Student: The target is a bacterial carbonic anhydrase, possibly just one domain of it: MGVEHHCEAVVVSCIDYRFQGYLKDFLYENLKDKTFDYIGFAGSTKDLDIIMGQIEISVRLHNIKRAVLIHHEDCGAYGAEGSLARHTQDLLKAKTEINEKFPSLNVDLYYLKLDGSFVDISASEPE
The starting design is an 84-residue minibinder: GKKKEFLLAYDDKGVNRAILLIVIKKDDGDDEDDITVIAKNEKGEELTLEQLSDTALRAILRVKKKDKTLDLLKRKVRKVLRKR

Here is the predicted structure of the unmutated complex.
Amino acid sequence: MGVEHHCEAVVVSCIDYRFQGYLKDFLYENLKDKTFDYIGFAGSTKDLDIIMGQIEISVRLHNIKRAVLIHHEDCGAYGAEGSLARHTQDLLKAKTEINEKFPSLNVDLYYLKLDGSFVDISASEPE
Amino acid sequence: GKKKEFLLAYDDKGVNRAILLIVIKKDDGDDEDDITVIAKNEKGEELTLEQLSDTALRAILRVKKKDKTLDLLKRKVRKVLRKR
């Protein structure tokens, strides 16, 4: 293998200016000693087709192992549609689609609150 | 005490719902009586476990995640359901 370009992860988050310091601190702790690609896009995974295309590039060119998907509270791209349920649903949908296309990727999902806390997302299984 | 948060997605008769569960564990505690649970619904209201619907409580029990704090939460949820 002659590939010199690789990193641990691709990170996807919204462009919202209020959260940049929180993102920096979180990524330093979560991915310390590792490198990563970063995708800042309004609404994060809201436009999943675009995000999937960018993740494919990270997989192909950088042989990533993880995708870290982050949505945030009070997202302007979601507007009135940005309920907790909607953000959670979109993140889980993104994880499902990523795992279908790239089964070897570990997908981590976070919701970032206005106070800077990162909340891990869980789904209840069907009865 | 140590604090852990879970954002839970669940289905409520065809309606997608989310609830934030804040679990605070006493420093020396290792059973379900040593945790305090605060739930926040989508309206921002703070609720106790005893105030959650049966649907929400049972949804917590169906989370498949390997986590000691979640295991304590589930034990406390089972106690609440038994008293109903």
């Amino acid at each position: 293998m002659g590939v010199e370009h690789h990193c641990e992860a691709v990170v996807v988050s919204c462009i919202d200016y209020r959260f940049q310091g929180y993102l920096k601190d979180f990524l330093y702790e979560n991915l310390k000693d590792k490198t990563f690609d970063y995708i800042g896009f309004a609404g994060s995974t809201k436009d999943l087709d675009i995000i999937m295309g960018q993740i494919e590039i990270s997989v192909r060119l950088h042989n990533i192992k993880r995708a870290v998907l982050i949505h945030h509270e009070d997202c302007g791209a979601y507007g009135a549609e940005g309920s907790l349920a909607r953000h959670t649903q979109d993140l889980l949908k993104a994880k499902t689609e990523i795992n279908e296309k790239f089964p070897s990727l570990n997908v981590d999902l976070y919701y970032l609150k206005l106070d800077g806390s990162f909340v891990d997302i869980s789904a209840s299984e069907p009865e | 005490g140590k604090k852990k948060e879970f954002l839970l997605a669940y289905d409520d008769k065809g309606v997608n719902r989310a609830i934030l569960l804040i679990v605070i564990k006493k420093d020396d505690g290792d059973d379900e009586d040593d945790i305090t649970v605060i739930a926040k619904n989508e309206k921002g209201e703070e609720l106790t476990l005893e105030q959650l619907s049966d649907t929400a409580l049972r949804a917590i029990l169906r989370v498949k995640k390997k986590d000691k704090t979640l295991d304590l939460l589930k034990r406390k949820v089972r106690k609440v359901l038994r008293k109903r």
Where does it sit?

Tutor: It lies against a helix, a strand and the C-terminal tail of the target. Its first strand pairs with the backbone of target D120, S122 and S124. Every structure here is computed, so each verdict on binding is a prediction rather than a measurement.

Student: The first candidate is R17E/K64V. Binder R17 grazes target A85, and K64 rests on target E125. What happens?

Tutor: It is a far poorer predicted binder, with no reliable placement on the target. Both replacements remove positive charge, but neither can be blamed separately.

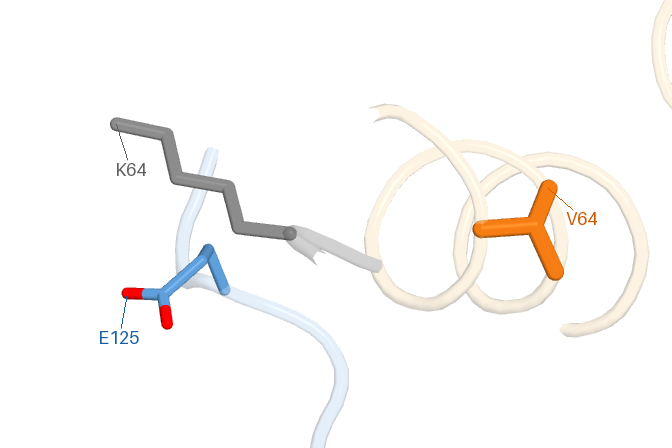
K64V, laid onto the earlier pose beside target E125, with the old side chain gray, the new one orange and target residues blue. Only one of the repeated predictions is pictured each time, with dashes for its possible hydrogen bonds; the text follows the consensus of the predictions, so the two can differ.

Student: Back on the starting design, what about N16S? Binder N16 lies against target Q89.

Tutor: It is predicted to stabilize the complex greatly and becomes the best design so far. S16 has no steady contact here, but binder E5 gains a backbone hydrogen bond with target D120, while binder F6 reaches D120 and L7 reaches target T88. Some other packing is lost. The smaller side chain may let the first strand settle better.

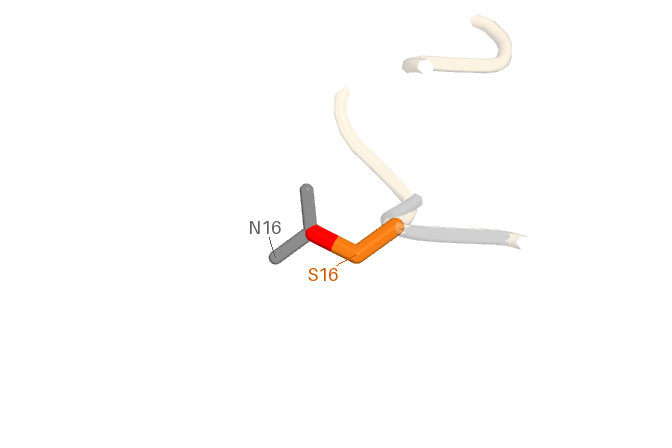
N16S, with the old binder laid onto the new pose.

Student: Keeping S16, what does Y10T do? Binder Y10 only brushes target S124.

Tutor: It gives a poorer predicted binder. T10 brushes S124 too, so its own contacts don't explain this, though binder L8 loses packing against target S122 and R62 loses a hydrogen bond to S124.

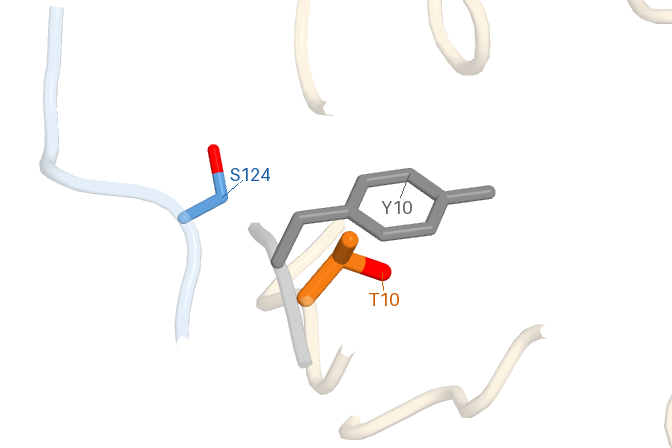
Y10T beside target S124.

Student: And L7A/L8I? Binder L7 contacts target L84, T88 and I121, while L8 lies along target S122 to S124.

Tutor: The pair is predicted to stabilize the complex and is carried forward. A7 keeps L84 and the backbone pairing, while I8 makes only light contact. Binder L20 gains target V119, and K65 hydrogen-bonds to S122. The strand may fit more comfortably, but I can't divide the credit.

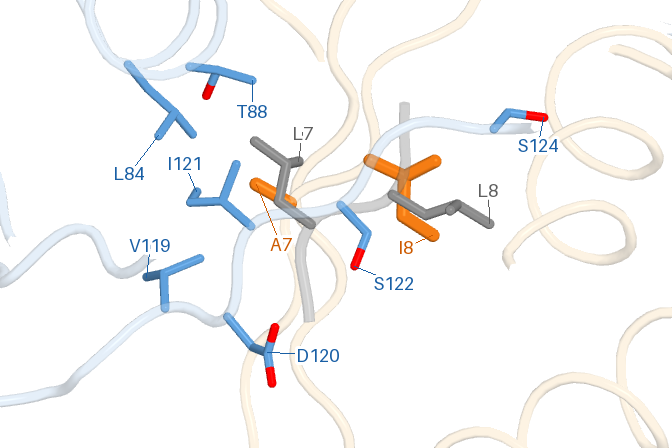
L7A/L8I among target L84, T88, V119 to S122, and S124.

Student: What about Y10S/R62Y? Binder Y10 skims target S124, while R62 hydrogen-bonds to the backbone of target E125 and forms a salt bridge with E127.

Tutor: That is a poorer predicted binder. S10 still skims S124. Y62 keeps the backbone pairing and touches target P126, but loses the salt bridge and the additional hydrogen bond to E125. Those losses are plausible causes, though Y10S may contribute.

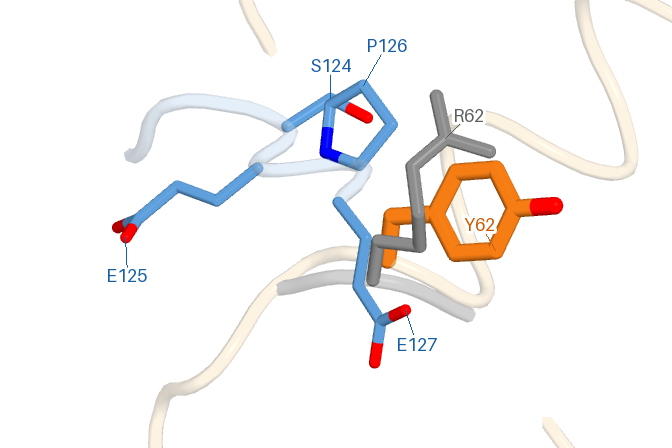
R62Y beside target S124 to E127.

Student: How does I8M fare? Binder I8 lightly touches target S122 and S124.

Tutor: It is predicted to destabilize the complex. M8 only grazes target T88 and S122, and binder K65 loses its hydrogen bond to S122. Perhaps branched isoleucine supports the strand better than flexible methionine.

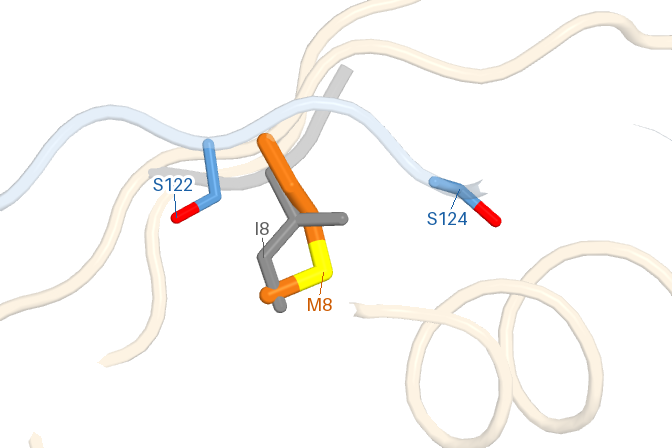
I8M near target S122 and S124.

Student: What if R62V replaces the binder arginine holding target E125 and E127?

Tutor: A far poorer predicted binder results. V62 touches target S124, but the bonds to E125 and E127 disappear, and new contacts elsewhere don't compensate. A short, uncharged side chain seems unable to hold this acidic tail.

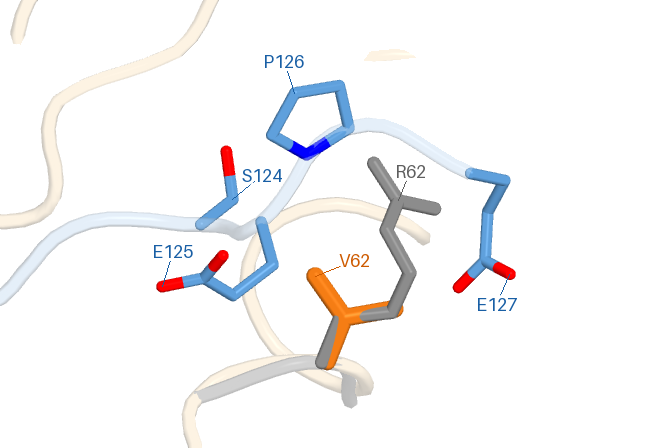
R62V beside target S124 to E127.

Student: And I22V/R62K? Binder I22 has no lasting target contact, and R62 has that same hold on the tail.

Tutor: Together they are predicted to destabilize the complex greatly. V22 stays out of contact. K62 keeps the backbone pairing and salt bridge, but lacks arginine's additional hydrogen bond to the backbone of target E125. Charge alone may be insufficient, although I22V could also disturb the binder's fold.

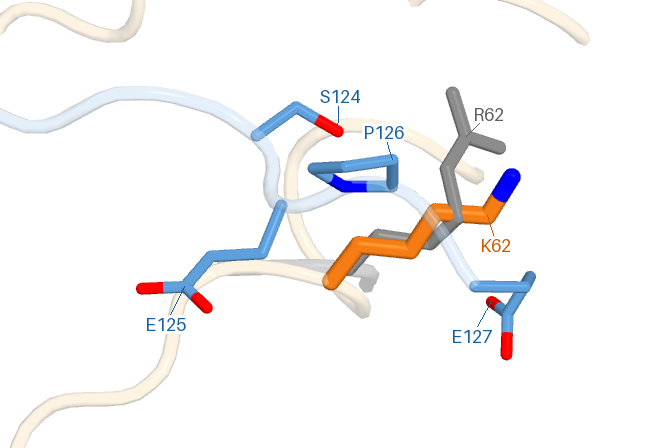
R62K beside target S124 to E127.

Student: What does K64Y do, in the binder loop that leans on target E125?

Tutor: It makes a much poorer predicted binder. Y64 finds no steady contact, binder R62 loses its hydrogen bonds to E125, and A59 loses its bond to target S124. The bulky ring may shift how the whole tail sits.

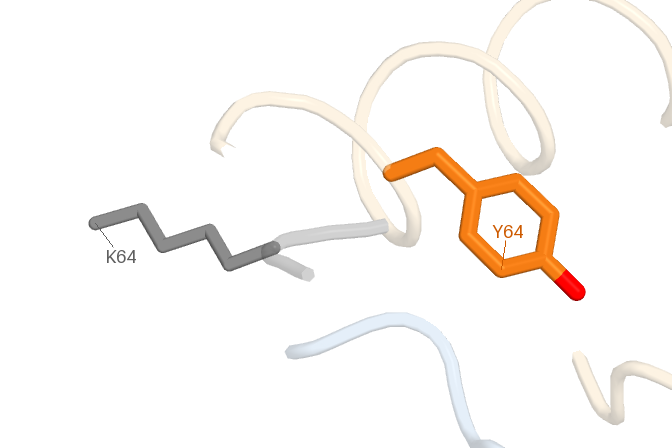
K64Y, with the old binder laid onto the new pose.

Student: Consider E5V/K64R. Binder E5 forms a salt bridge with target K113 and a hydrogen bond with S117, while binder K64 touches target E125.

Tutor: This candidate is predicted to destabilize the complex strongly. V5 retains packing on target V119 and backbone pairing with D120, but loses both polar side-chain contacts. R64 still touches E125, so I suspect E5V, though it isn't isolated.

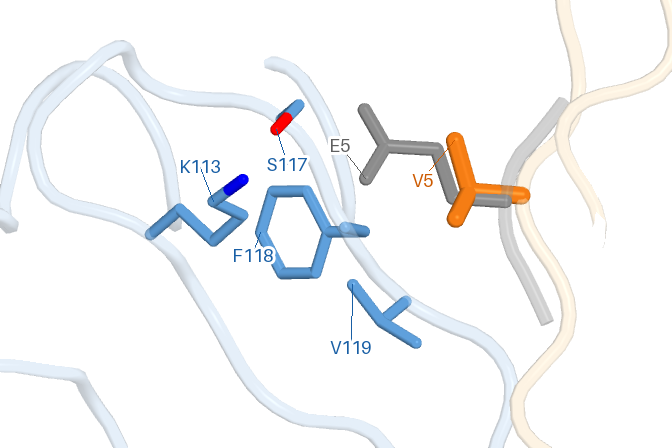
E5V near target K113 and S117 to V119.

Student: What about A18V? Binder A18 only just reaches target A85.

Tutor: It is a better predicted binder and becomes the best design so far. V18 packs against target A85 and T88. Valine suits a strand, and its extra methyl groups probably fill space against the target helix.

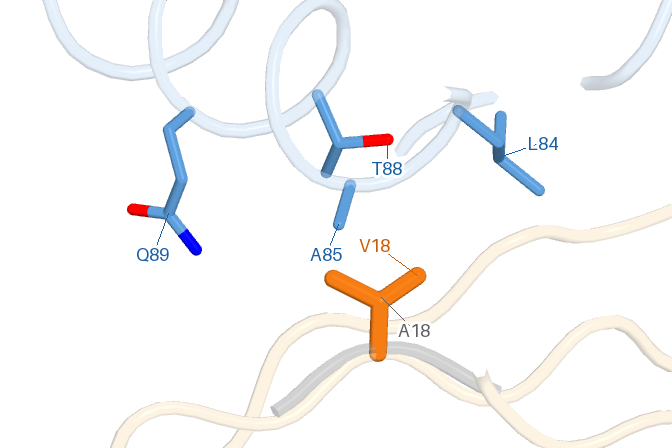
A18V facing target L84, A85, T88 and Q89.

Student: With V18 kept, how does L20F/K64S do? Binder L20 sits against target L84 and V119, and K64 against target E125.

Tutor: The pair is predicted to destabilize the complex greatly. F20 keeps both partners, but S64 loses E125. Binder R62 also loses its backbone pairing with E125, and A7 leaves L84. Crowding by the ring, a loosened tail or both could be responsible.

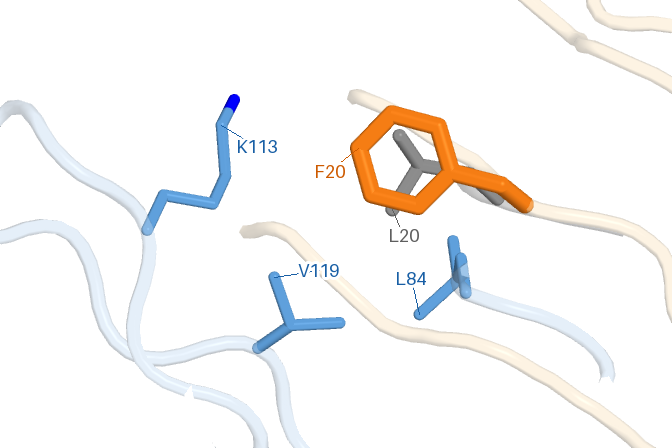
L20F near target L84, K113 and V119.

Student: And K65Q? Binder K65 forms a salt bridge with target D120 and a hydrogen bond with S122.

Tutor: Predicted binding is about the same, so K65 stays. Q65 hydrogen-bonds to both partners, suggesting that a neutral polar group can stand in for the charge.

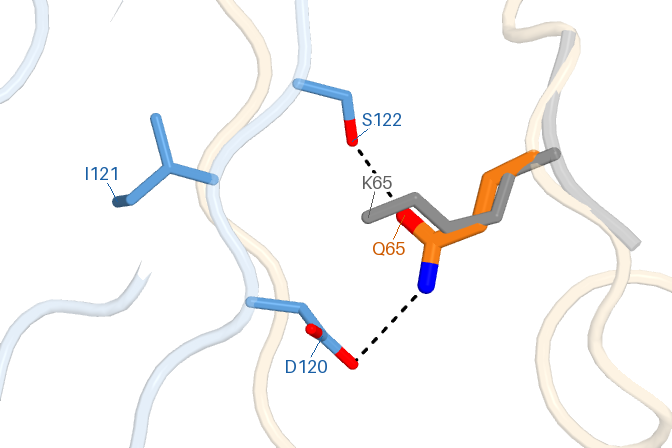
K65Q beside target D120 to S122.

Student: What happens with K64N, at the binder's contact with target E125?

Tutor: The complex is predicted to be about as stable, and K64 is retained. N64 still rests on E125, so that contact may matter more than a positive charge.

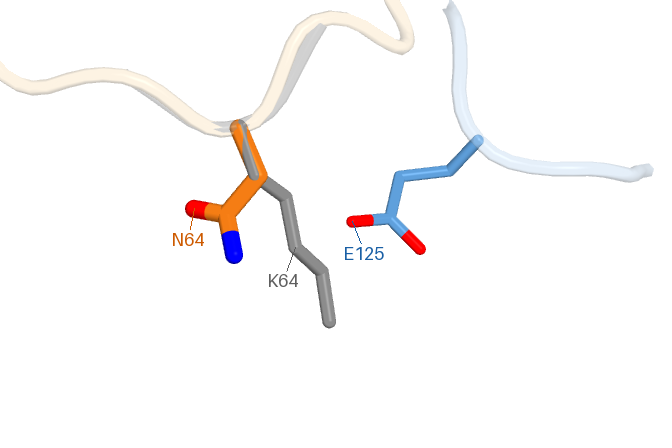
K64N beside target E125.

Student: How about E42K/K64R? Binder E42 touches target A85, and K64 touches target E125.

Tutor: It is a comparable predicted binder and isn't adopted. R64 keeps E125, while K42 loses A85 and binder L20 loses target L84. Position 42 looks tolerant, unless the replacements offset each other. This also adds to the suspicion against E5V.

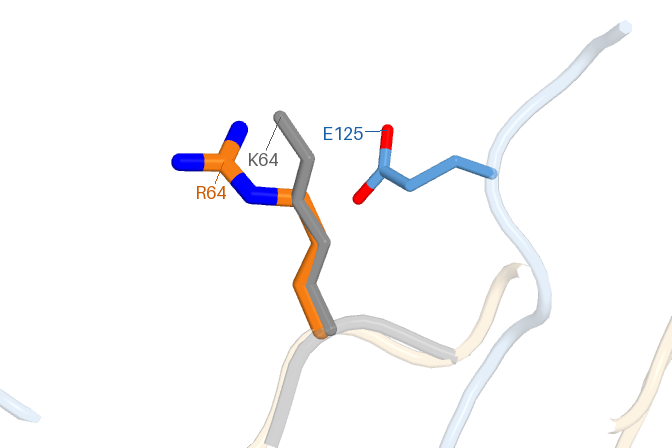
K64R beside target E125.

Student: What of A59G/K65N? The backbone of binder A59 bonds to target S124, while K65 engages target D120 and S122.

Tutor: Predicted stability hardly changes, and neither is carried forward. G59 keeps the bond, which needs no side chain. N65 hydrogen-bonds to D120 alone, and binder V63 now touches S122, which may be enough to compensate.

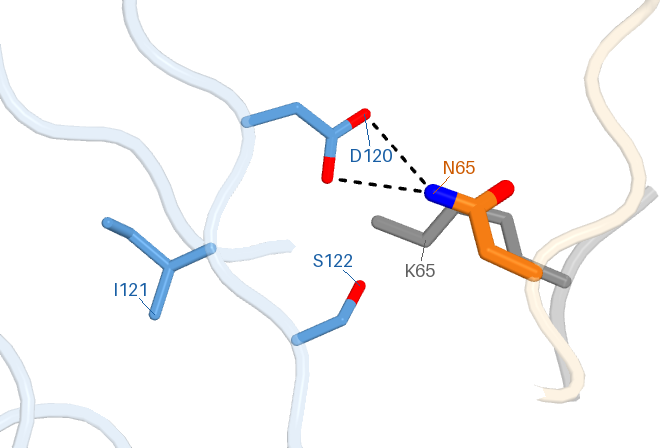
K65N beside target D120 to S122.

Student: And E5H/I8S? Binder E5 engages target K113 and S117, while I8 brushes target S122 and S124.

Tutor: That gives a far poorer predicted binder. H5 touches S117 and V119 but loses the salt bridge and the hydrogen bond to S117, while S8 makes only light contact. Binder K3 also loses its bond to S117, and A7 and L20 leave target L84. Losing the acid may hurt, as may serine's weaker preference for a strand.

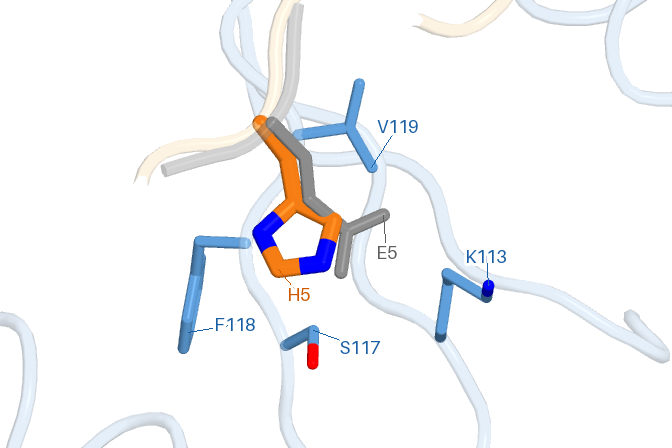
E5H near target K113 and S117 to V119.

Student: Which design comes out best overall?

Tutor: The one carrying L7A/L8I/N16S/A18V. It is a far better predicted binder than the start, with a confidently modelled interface in which binder S16 now hydrogen-bonds to target Q89. Its sequence is: GKKKEFAIAYDDKGVSRVILLIVIKKDDGDDEDDITVIAKNEKGEELTLEQLSDTALRAILRVKKKDKTLDLLKRKVRKVLRKR

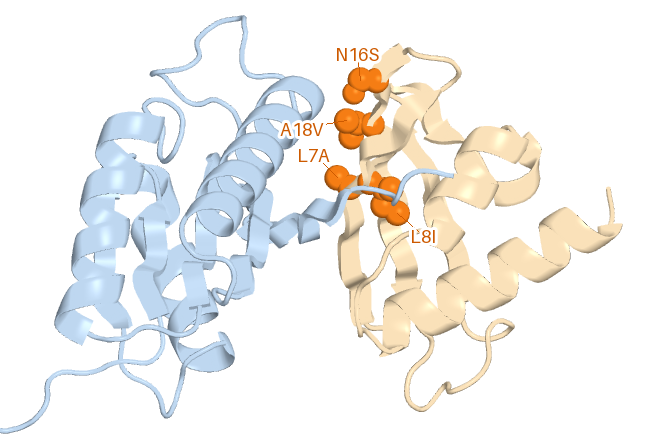
The final complex, with the target pale blue, the binder pale orange and side chains that differ from the start as orange spheres.

Student: So what does this target want from a binder?

Tutor: The predictions favor a strand whose positions 5, 7 and 9 pair with the backbone of target D120, S122 and S124. Toward the target helix, they favor modest side chains on the binder: serine at 16, valine at 18, and alanine at 7 together with isoleucine at 8. They also favor arginine at 62 for target E125 and E127, and probably glutamate at 5 for target K113 and S117.

Binder position 64 accepts lysine, asparagine or apparently arginine, all of which keep touching target E125, and 65 accepts polar groups that reach target D120. The predictions argue against valine at 62, tyrosine at 64, methionine at 8 and shrinking Y10. Lysine or tyrosine at 62 and phenylalanine at 20 also look unfavorable, though each appears only alongside another replacement.